The target is Ycf34 from Prochlorococcus: MCICINCKWVDRCKTYHDVEKNHKVEHLTSYPDVNAKNPLIHVSLVEEKNGNVSIEWDVRSCSSFYEEIGRWSKIKPGIQVPA

The starting binder is a nanobody, numbered sequentially rather than by an antibody scheme: EVQLVESGGGLVQPGRSLTLSCAASGFISDDDVMGWYRQAPGKQRELVAAIFERMTAYADSVKGRFTISRDNAKNSIYLQMNSLRPEDTALYYCALDKDDPNKPSYTIPDYWGQGTQVTVSS

The two are predicted to dock like this:
């Protein structure tokens, strides 16, 4: 799971913006302005039902991380957090 | 249609460095996922490094030693391999998964090069 959903910067971060694009989900912002420092990115291979293998990118740690638990959900109340 | 051509492989001693190059024919962009995979004899092909936009990711076994980069002007990606070990010996493939609005996710790469051999031995 991406730590960014609990980060103060989630709706401004250029790295999370790239994660959103990779997962093909709606962006929280069109104009991210925060550069993350040293994001550690993990890539998972996920076998889908049709036999295809998809690649998922998640941030596991980041020097710019500023914990705000539930930050994503505060921005998008009532919406399920993206995987 | 895209074709990928790897170069830069060879025989090196442990602890030395190599740079692999992958040139693409046709257009690639930051919206495409590109990467390096490797396959040692008798083993499954494994992801080594990947690049997408500003994000780079690495297999745990190469983290801190290998660096992927992209040069869109040259339509190329590179793999800088430092502190090479015998277990890095493999056929290294460049791969491309092009962005496609009709695909719900990025998948196993659509396009593969022929591979370049890297052999690390004392």
């Amino acid at each position: 799971m991406c730590i960014c959903i609990n980060c103060k910067w989630v709706d401004r971060c250029k790295t999370y913006h790239d994660v959103e694009k990779n997962h093909k989900v709606e962006h929280l912002t069109s104009y991210p302005d925060v550069n993350a420092k040293n994001p550690l990115i993990h890539v998972s291979l996920v076998e889908e039902k049709n036999g295809n293998v998809s690649i998922e990118w998640d941030v596991r740690s980041c020097s710019s991380f500023y914990e705000e638990i539930g930050r994503w959900s505060k921005i998008k109340p009532g919406i399920q957090v993206p995987a | 249609e895209v074709q990928l051509v790897e170069s830069g492989g060879g025989l090196v001693q442990p602890g030395r460095s190599l740079t692999l190059s992958c040139a693409a024919s046709g257009f690639i962009s930051d919206d495409d996922v590109m990467g390096w995979y490797r396959q040692a004899p008798g083993k499954q092909r494994e992801l080594v490094a990947a690049i997408f936009e500003r994000m780079t990711a690495y297999a745990d076994s190469v983290k801190g030693r290998f660096t992927i980069s992209r040069d869109n002007a040259k339509n190329s990606i590179y793999l800088q391999m430092n502190s090479l070990r015998p277990e890095d010996t493999a056929l290294y493939y460049c791969a491309l998964d092009k962005d496609d609005p009709n695909k719900p996710s990025y998948t196993i790469p659509d396009y593969w090069g022929q591979g370049t051999q890297v052999t690390v031995s004392s």

All structures and binding outcomes here are computed predictions, not measurements.

## Round 1: F52V

F52V is predicted to impair binding severely. In the binder's CDR2 loop, F52 rests against target K21, N22 and W57. With valine, no reliable bound arrangement emerges, perhaps because it is too short to span that surface.

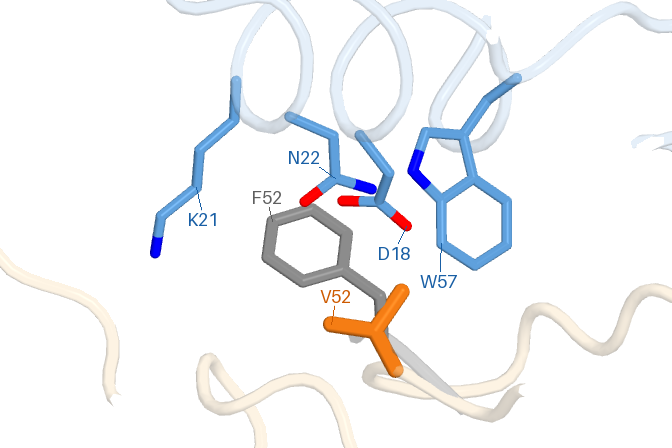
F52V beside target D18, K21, N22 and W57, with the old side chain gray, the new one orange and target residues blue. Dashes in these pictures mark polar contacts in a single prediction; only those that persist from model to model count as bonds in the text.

## Round 2: A57M + Y106R

With A57M + Y106R, predicted binding is weaker. Originally, A57 in CDR2 touches target W57, while Y106 in CDR3 lies against target N22 and K24 and pairs backbones with I55. The variant's placement is uncertain, and either change could be responsible.

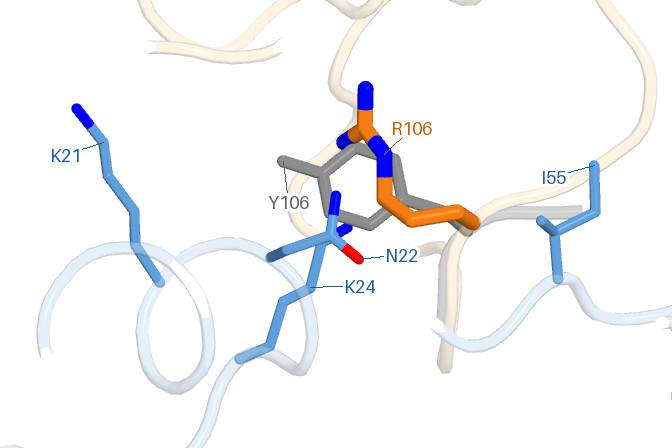
Y106R with target K21, N22, K24 and I55.

## Round 3: A50Y + I108V

The predicted effect of A50Y + I108V is strongly negative. Binder A50 (CDR2) sits against target W57, and binder I108 (CDR3) against target V53. Tyrosine may crowd a space suited to alanine, but there is no dependable complex to confirm this, and the change is not tested alone.

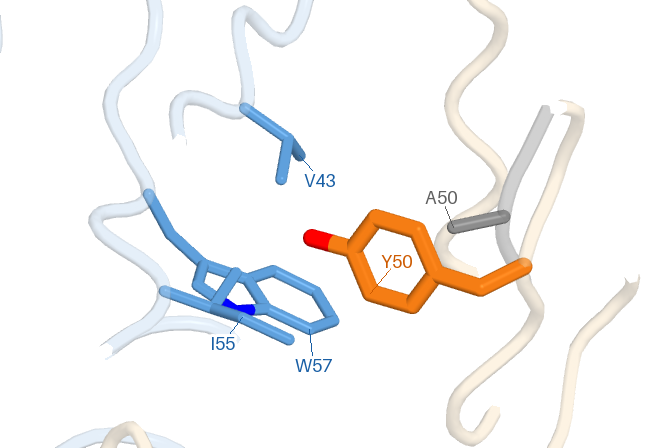
A50Y with target V43, I55 and W57.

## Round 4: D100Y + Y106W

D100Y + Y106W greatly reduces predicted binding. Both original CDR3 residues meet target K24, D100 through a hydrogen bond involving backbone and Y106 through packing. The larger rings may be hard to accommodate, though the variant cannot be placed with confidence.

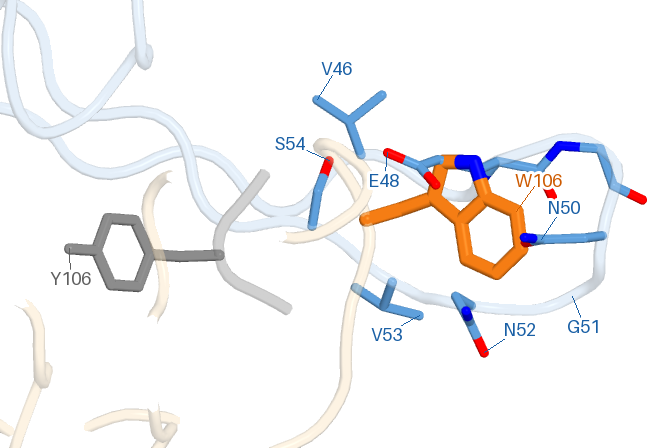
Y106W, laid onto the earlier design's pose, with target V46 and E48 through S54.

## Round 5: F52W + E53I

Predicted binding is much weaker with F52W + E53I. The pair enlarges the binder's ring beside target K21, N22 and W57, and removes the charge that forms a salt bridge with target K21. No convincing complex remains to show which matters.

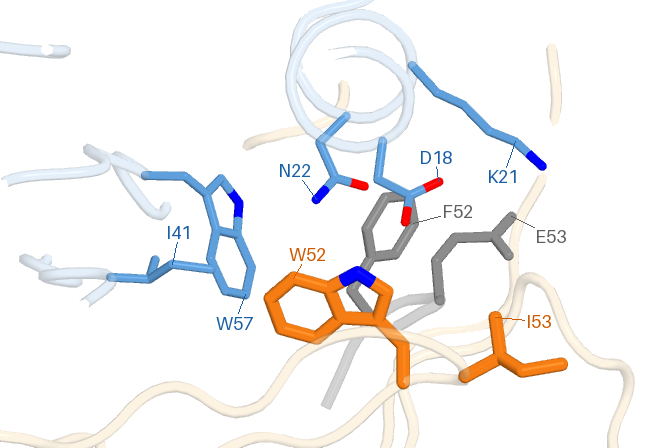
F52W + E53I with target D18, K21, N22, I41 and W57.

## Round 6: V33I + I108Q

V33I + I108Q leaves predicted binding essentially unchanged. In CDR1, I33 packs against target W57, which valine only grazes. Binder Q108 loses packing with target V53 but keeps the backbone hydrogen bond, which needs no particular side chain. The effects may be small or may cancel.

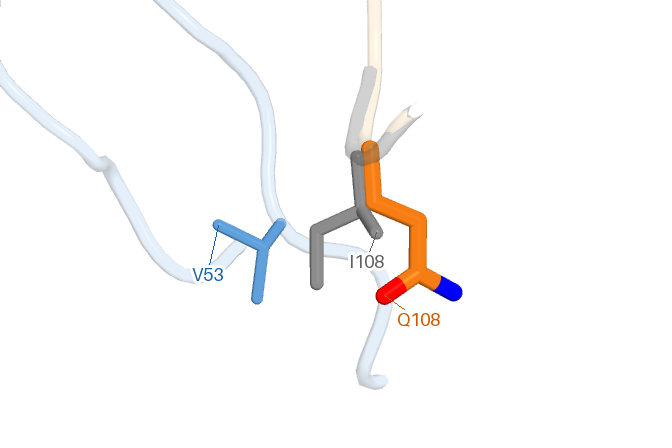
I108Q beside target V53.

## Round 7: F52W

F52W alone is predicted to impair binding sharply. Phenylalanine's packing against target K21, N22 and W57 gives way to an uncertain placement. Since both smaller valine and larger tryptophan fare badly, this site appears to require a close match in shape. The starting design remains the running best.

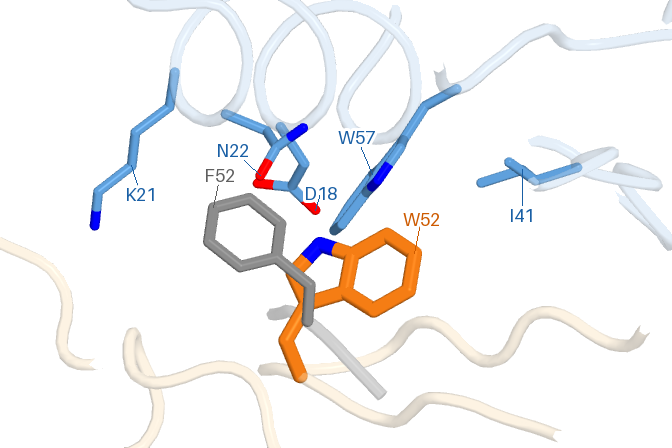
F52W with target D18, K21, N22, I41 and W57.

## Round 8: T56R + S105E

T56R + S105E is predicted to improve binding greatly and becomes the running best. Binder position 56, in CDR2, only brushes target I41 before and after. In CDR3, S105's hydrogen bond to target E48 is replaced by a normally unfavorable meeting of negative charges.

These local contacts do not explain the gain. Elsewhere, binder Y106 loses its backbone bond to target I55, but framework residues Y37 and L47 gain packing against target L45, and L47 also reaches target I55. A shift that buries more hydrophobic surface may be responsible.

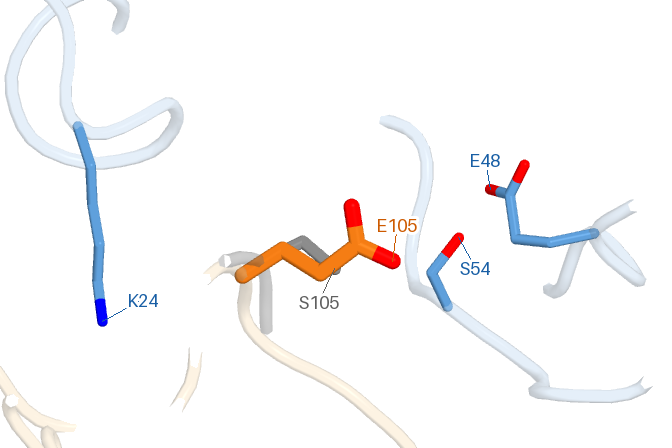
S105E with target K24, E48 and S54.

## Round 9: M55K + E105Y

For M55K + E105Y, predicted binding is greatly reduced. Binder M55, in CDR2, nestles among target D18, V19, N22, I41 and W57, while binder E105 lies near target E48. Burying lysine's charge in a largely hydrophobic patch could be costly, but the variant has no trustworthy placement, and tyrosine may contribute too.

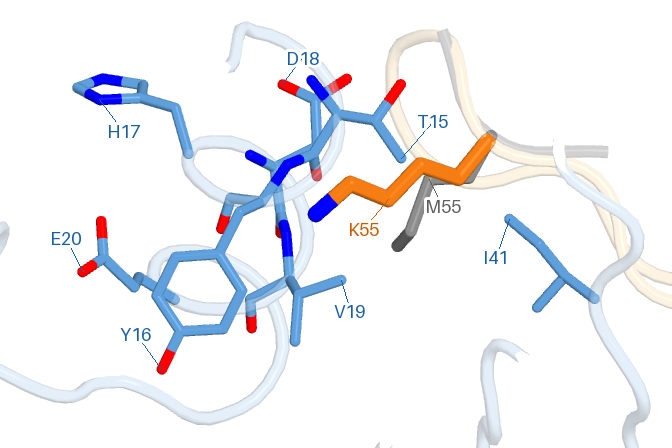
M55K, laid onto the earlier design's pose, with target T15 through E20 and I41.

## Round 10: E105S + Y106W

E105S + Y106W has a strongly negative predicted effect. Both new binder residues hydrogen-bond to target N22. W106 gives up tyrosine's contact with target K24, packs against N22, I55 and W57, and pairs backbones with I55. Binder R54 also loses contact with target K14. These plausible-looking contacts do not readily explain so large a drop.

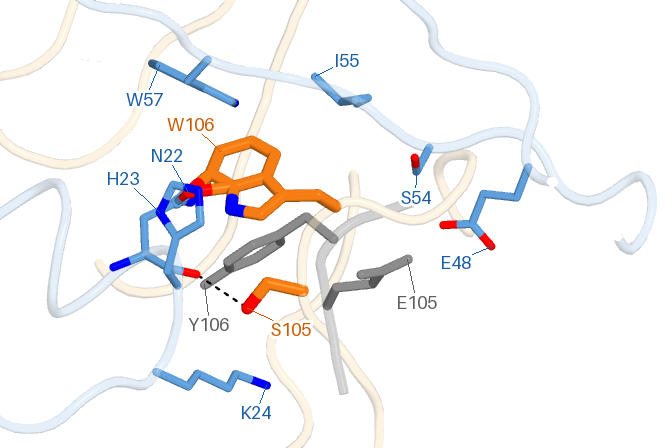
E105S + Y106W with target N22, H23, K24, E48, S54, I55 and W57.

## Round 11: V33H + P104Q

Predicted binding is weaker with V33H + P104Q. Binder H33 keeps the packing against target W57 and adds a hydrogen bond to N22, while CDR3 position 104 still only skims target K24. The contacts leave the loss unexplained; partly burying histidine or losing proline's rigidity might carry a cost.

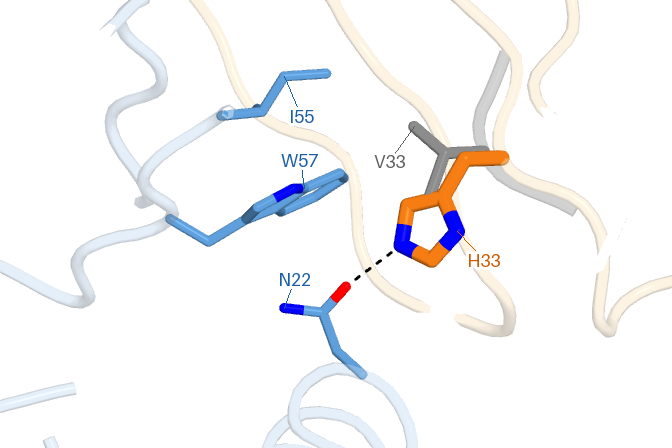
V33H with target N22, I55 and W57.

## Round 12: F52Y + Y58F

F52Y + Y58F is predicted to impair binding heavily. One hydroxyl is added to the ring facing target K21, N22 and W57, and another is removed from binder Y58, whose backbone pairs with target I41 and V43. No reliable complex results. Earlier rounds make position 52 the likelier cause, although this pair cannot establish that.

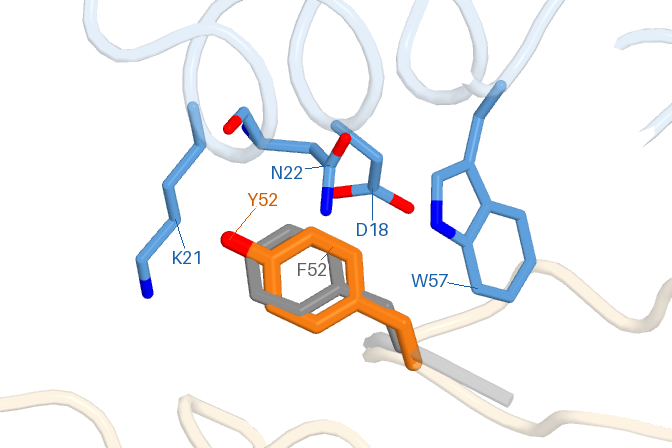
F52Y with target D18, K21, N22 and W57.

## Round 13: E53L + M55L

With E53L + M55L, predicted binding is stronger, and both changes join the running best. Binder L53 still packs against target D18 and K21, giving up the salt bridge to K21 but removing a negative charge beside D18. Binder L55 keeps methionine's contacts except target N22.

Elsewhere, binder Y106 regains its backbone bond to target I55, and binder E105 meets target S54. Relief of repulsion, a good leucine fit, or both could account for the gain.

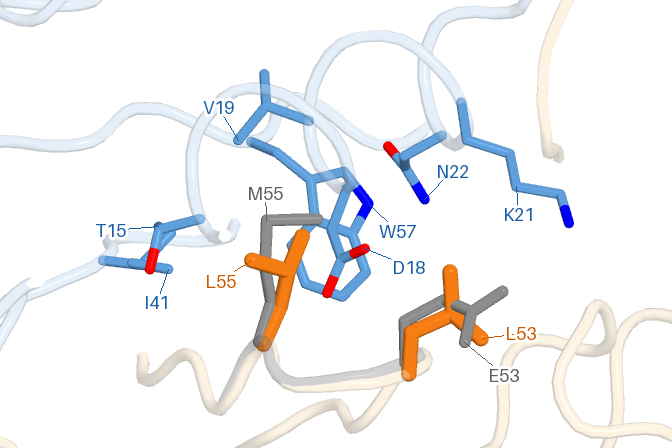
E53L + M55L with target T15, D18, V19, K21, N22, I41 and W57.

## Round 14: L55T + I108V

L55T + I108V makes predicted binding much weaker. Shorter, more polar threonine loses target V19 and W57, whereas valine still touches target V53. Binder E105 and Y106 also lose contacts with target S54, K24 and I55. An underfilled hydrophobic patch around binder position 55 is a reasonable inference, though neither change is isolated.

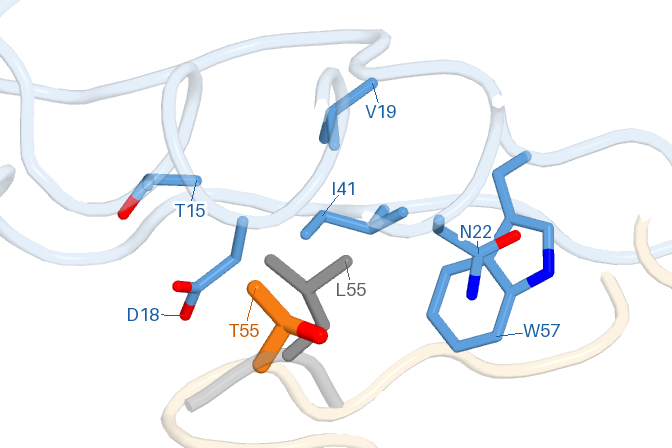
L55T with target T15, D18, V19, N22, I41 and W57.

## Round 15: I108D

Predicted binding is about the same with I108D, which is not carried forward. Aspartate scarcely reaches target V53, and the binder loses E105's packing against target S54 and Y106's backbone bond to target I55. Hydrophobic contact from position 108 therefore seems dispensable.

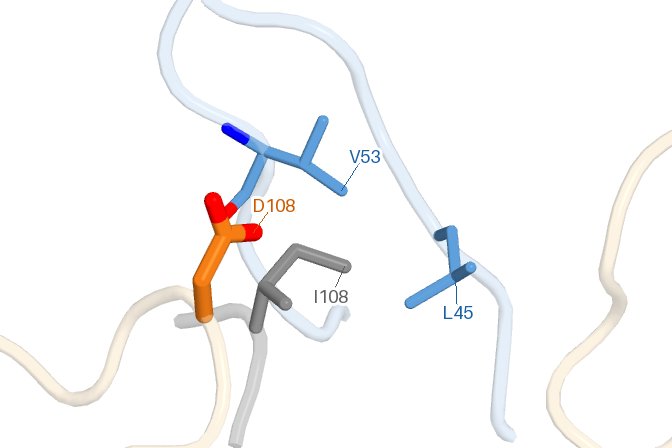
I108D with target L45 and V53.

## Round 16: Y106N

The predicted effect of Y106N is positive, giving a new running best. Asparagine trades tyrosine's packing against target N22 and K24 for hydrogen bonds to N22 and W57, and packs against I55 while keeping that backbone bond. Binder E105 moves from target E48 and S54 to H23 and K24, while binder V33 loses target W57. A compact amide, able to donate and accept hydrogen bonds, appears to suit this spot.

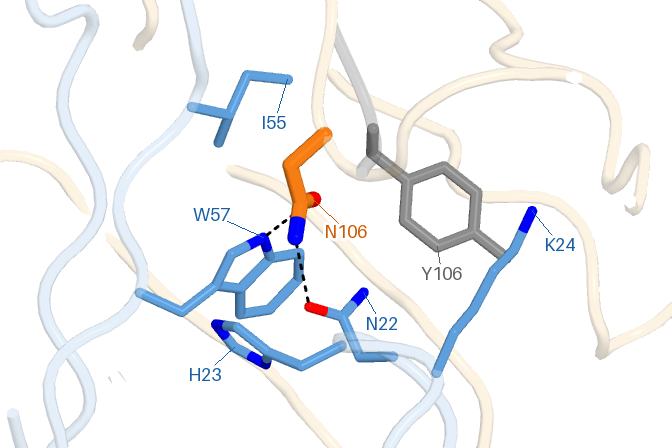
Y106N with target N22, H23, K24, I55 and W57.

## Round 17: L53R + E105S

L53R + E105S is roughly neutral for predicted binding, so the running best stands. Binder R53 packs against target D18 but not K21, and binder D31 loses its salt bridge to that lysine. Possibly offsetting this, binder S105 keeps its packing and hydrogen-bonds to the backbone of target H23, and binder V33 regains target W57.

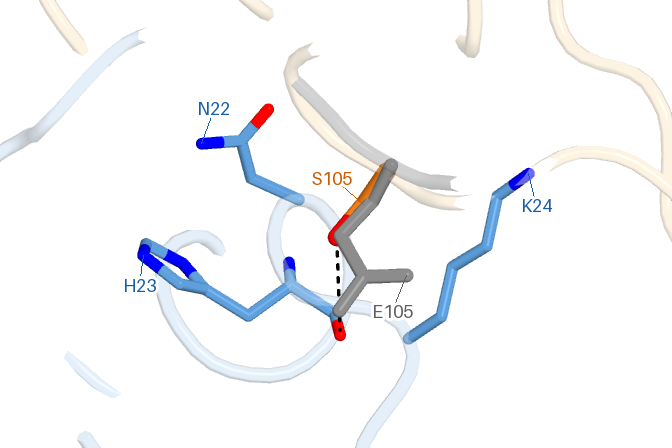
E105S with target N22, H23 and K24.

## The overall best and what Ycf34 favors

The best design carries E53L + M55L + T56R + S105E + Y106N and is predicted to bind far more strongly than the start: EVQLVESGGGLVQPGRSLTLSCAASGFISDDDVMGWYRQAPGKQRELVAAIFLRLRAYADSVKGRFTISRDNAKNSIYLQMNSLRPEDTALYYCALDKDDPNKPENTIPDYWGQGTQVTVSS

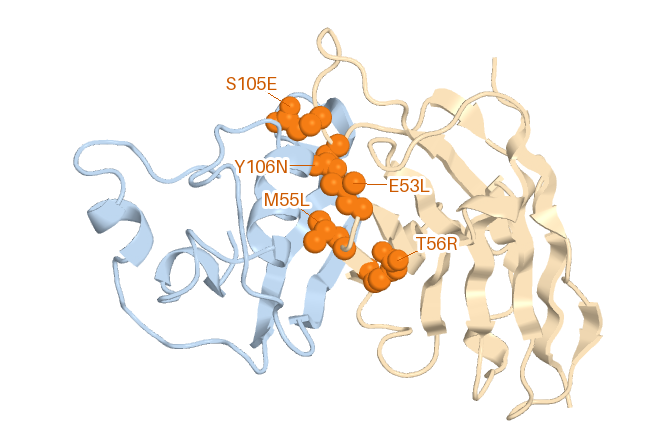
The final complex, with the target pale blue, the binder pale orange and side chains that differ from the start as orange spheres.

The predictions favor an interface centered on CDR2, spanning the target's helix and strands. Binder A50, F52, L55 and A57 surround target W57, while the backbone of binder Y58 pairs with target I41 and V43. Framework Y37 and L47 extend the packing to target L45, and binder D31, R54 and D60 form salt bridges with target K21, D18 and R60, respectively.

On the binder, the preferred side chains are phenylalanine at 52, a leucine-sized hydrophobic group at 55 and a small hydrogen-bonding amide at 106, probably with a non-acidic residue at 53. Position 108 is tolerant. R56 and E105 are favored as a pair, although glutamate does not appear essential.

The predictions argue against replacing F52. Less certainly, because the evidence comes from paired changes, they also disfavor lysine or threonine at 55, bulky residues at 50 and 57, and tryptophan or arginine at 106.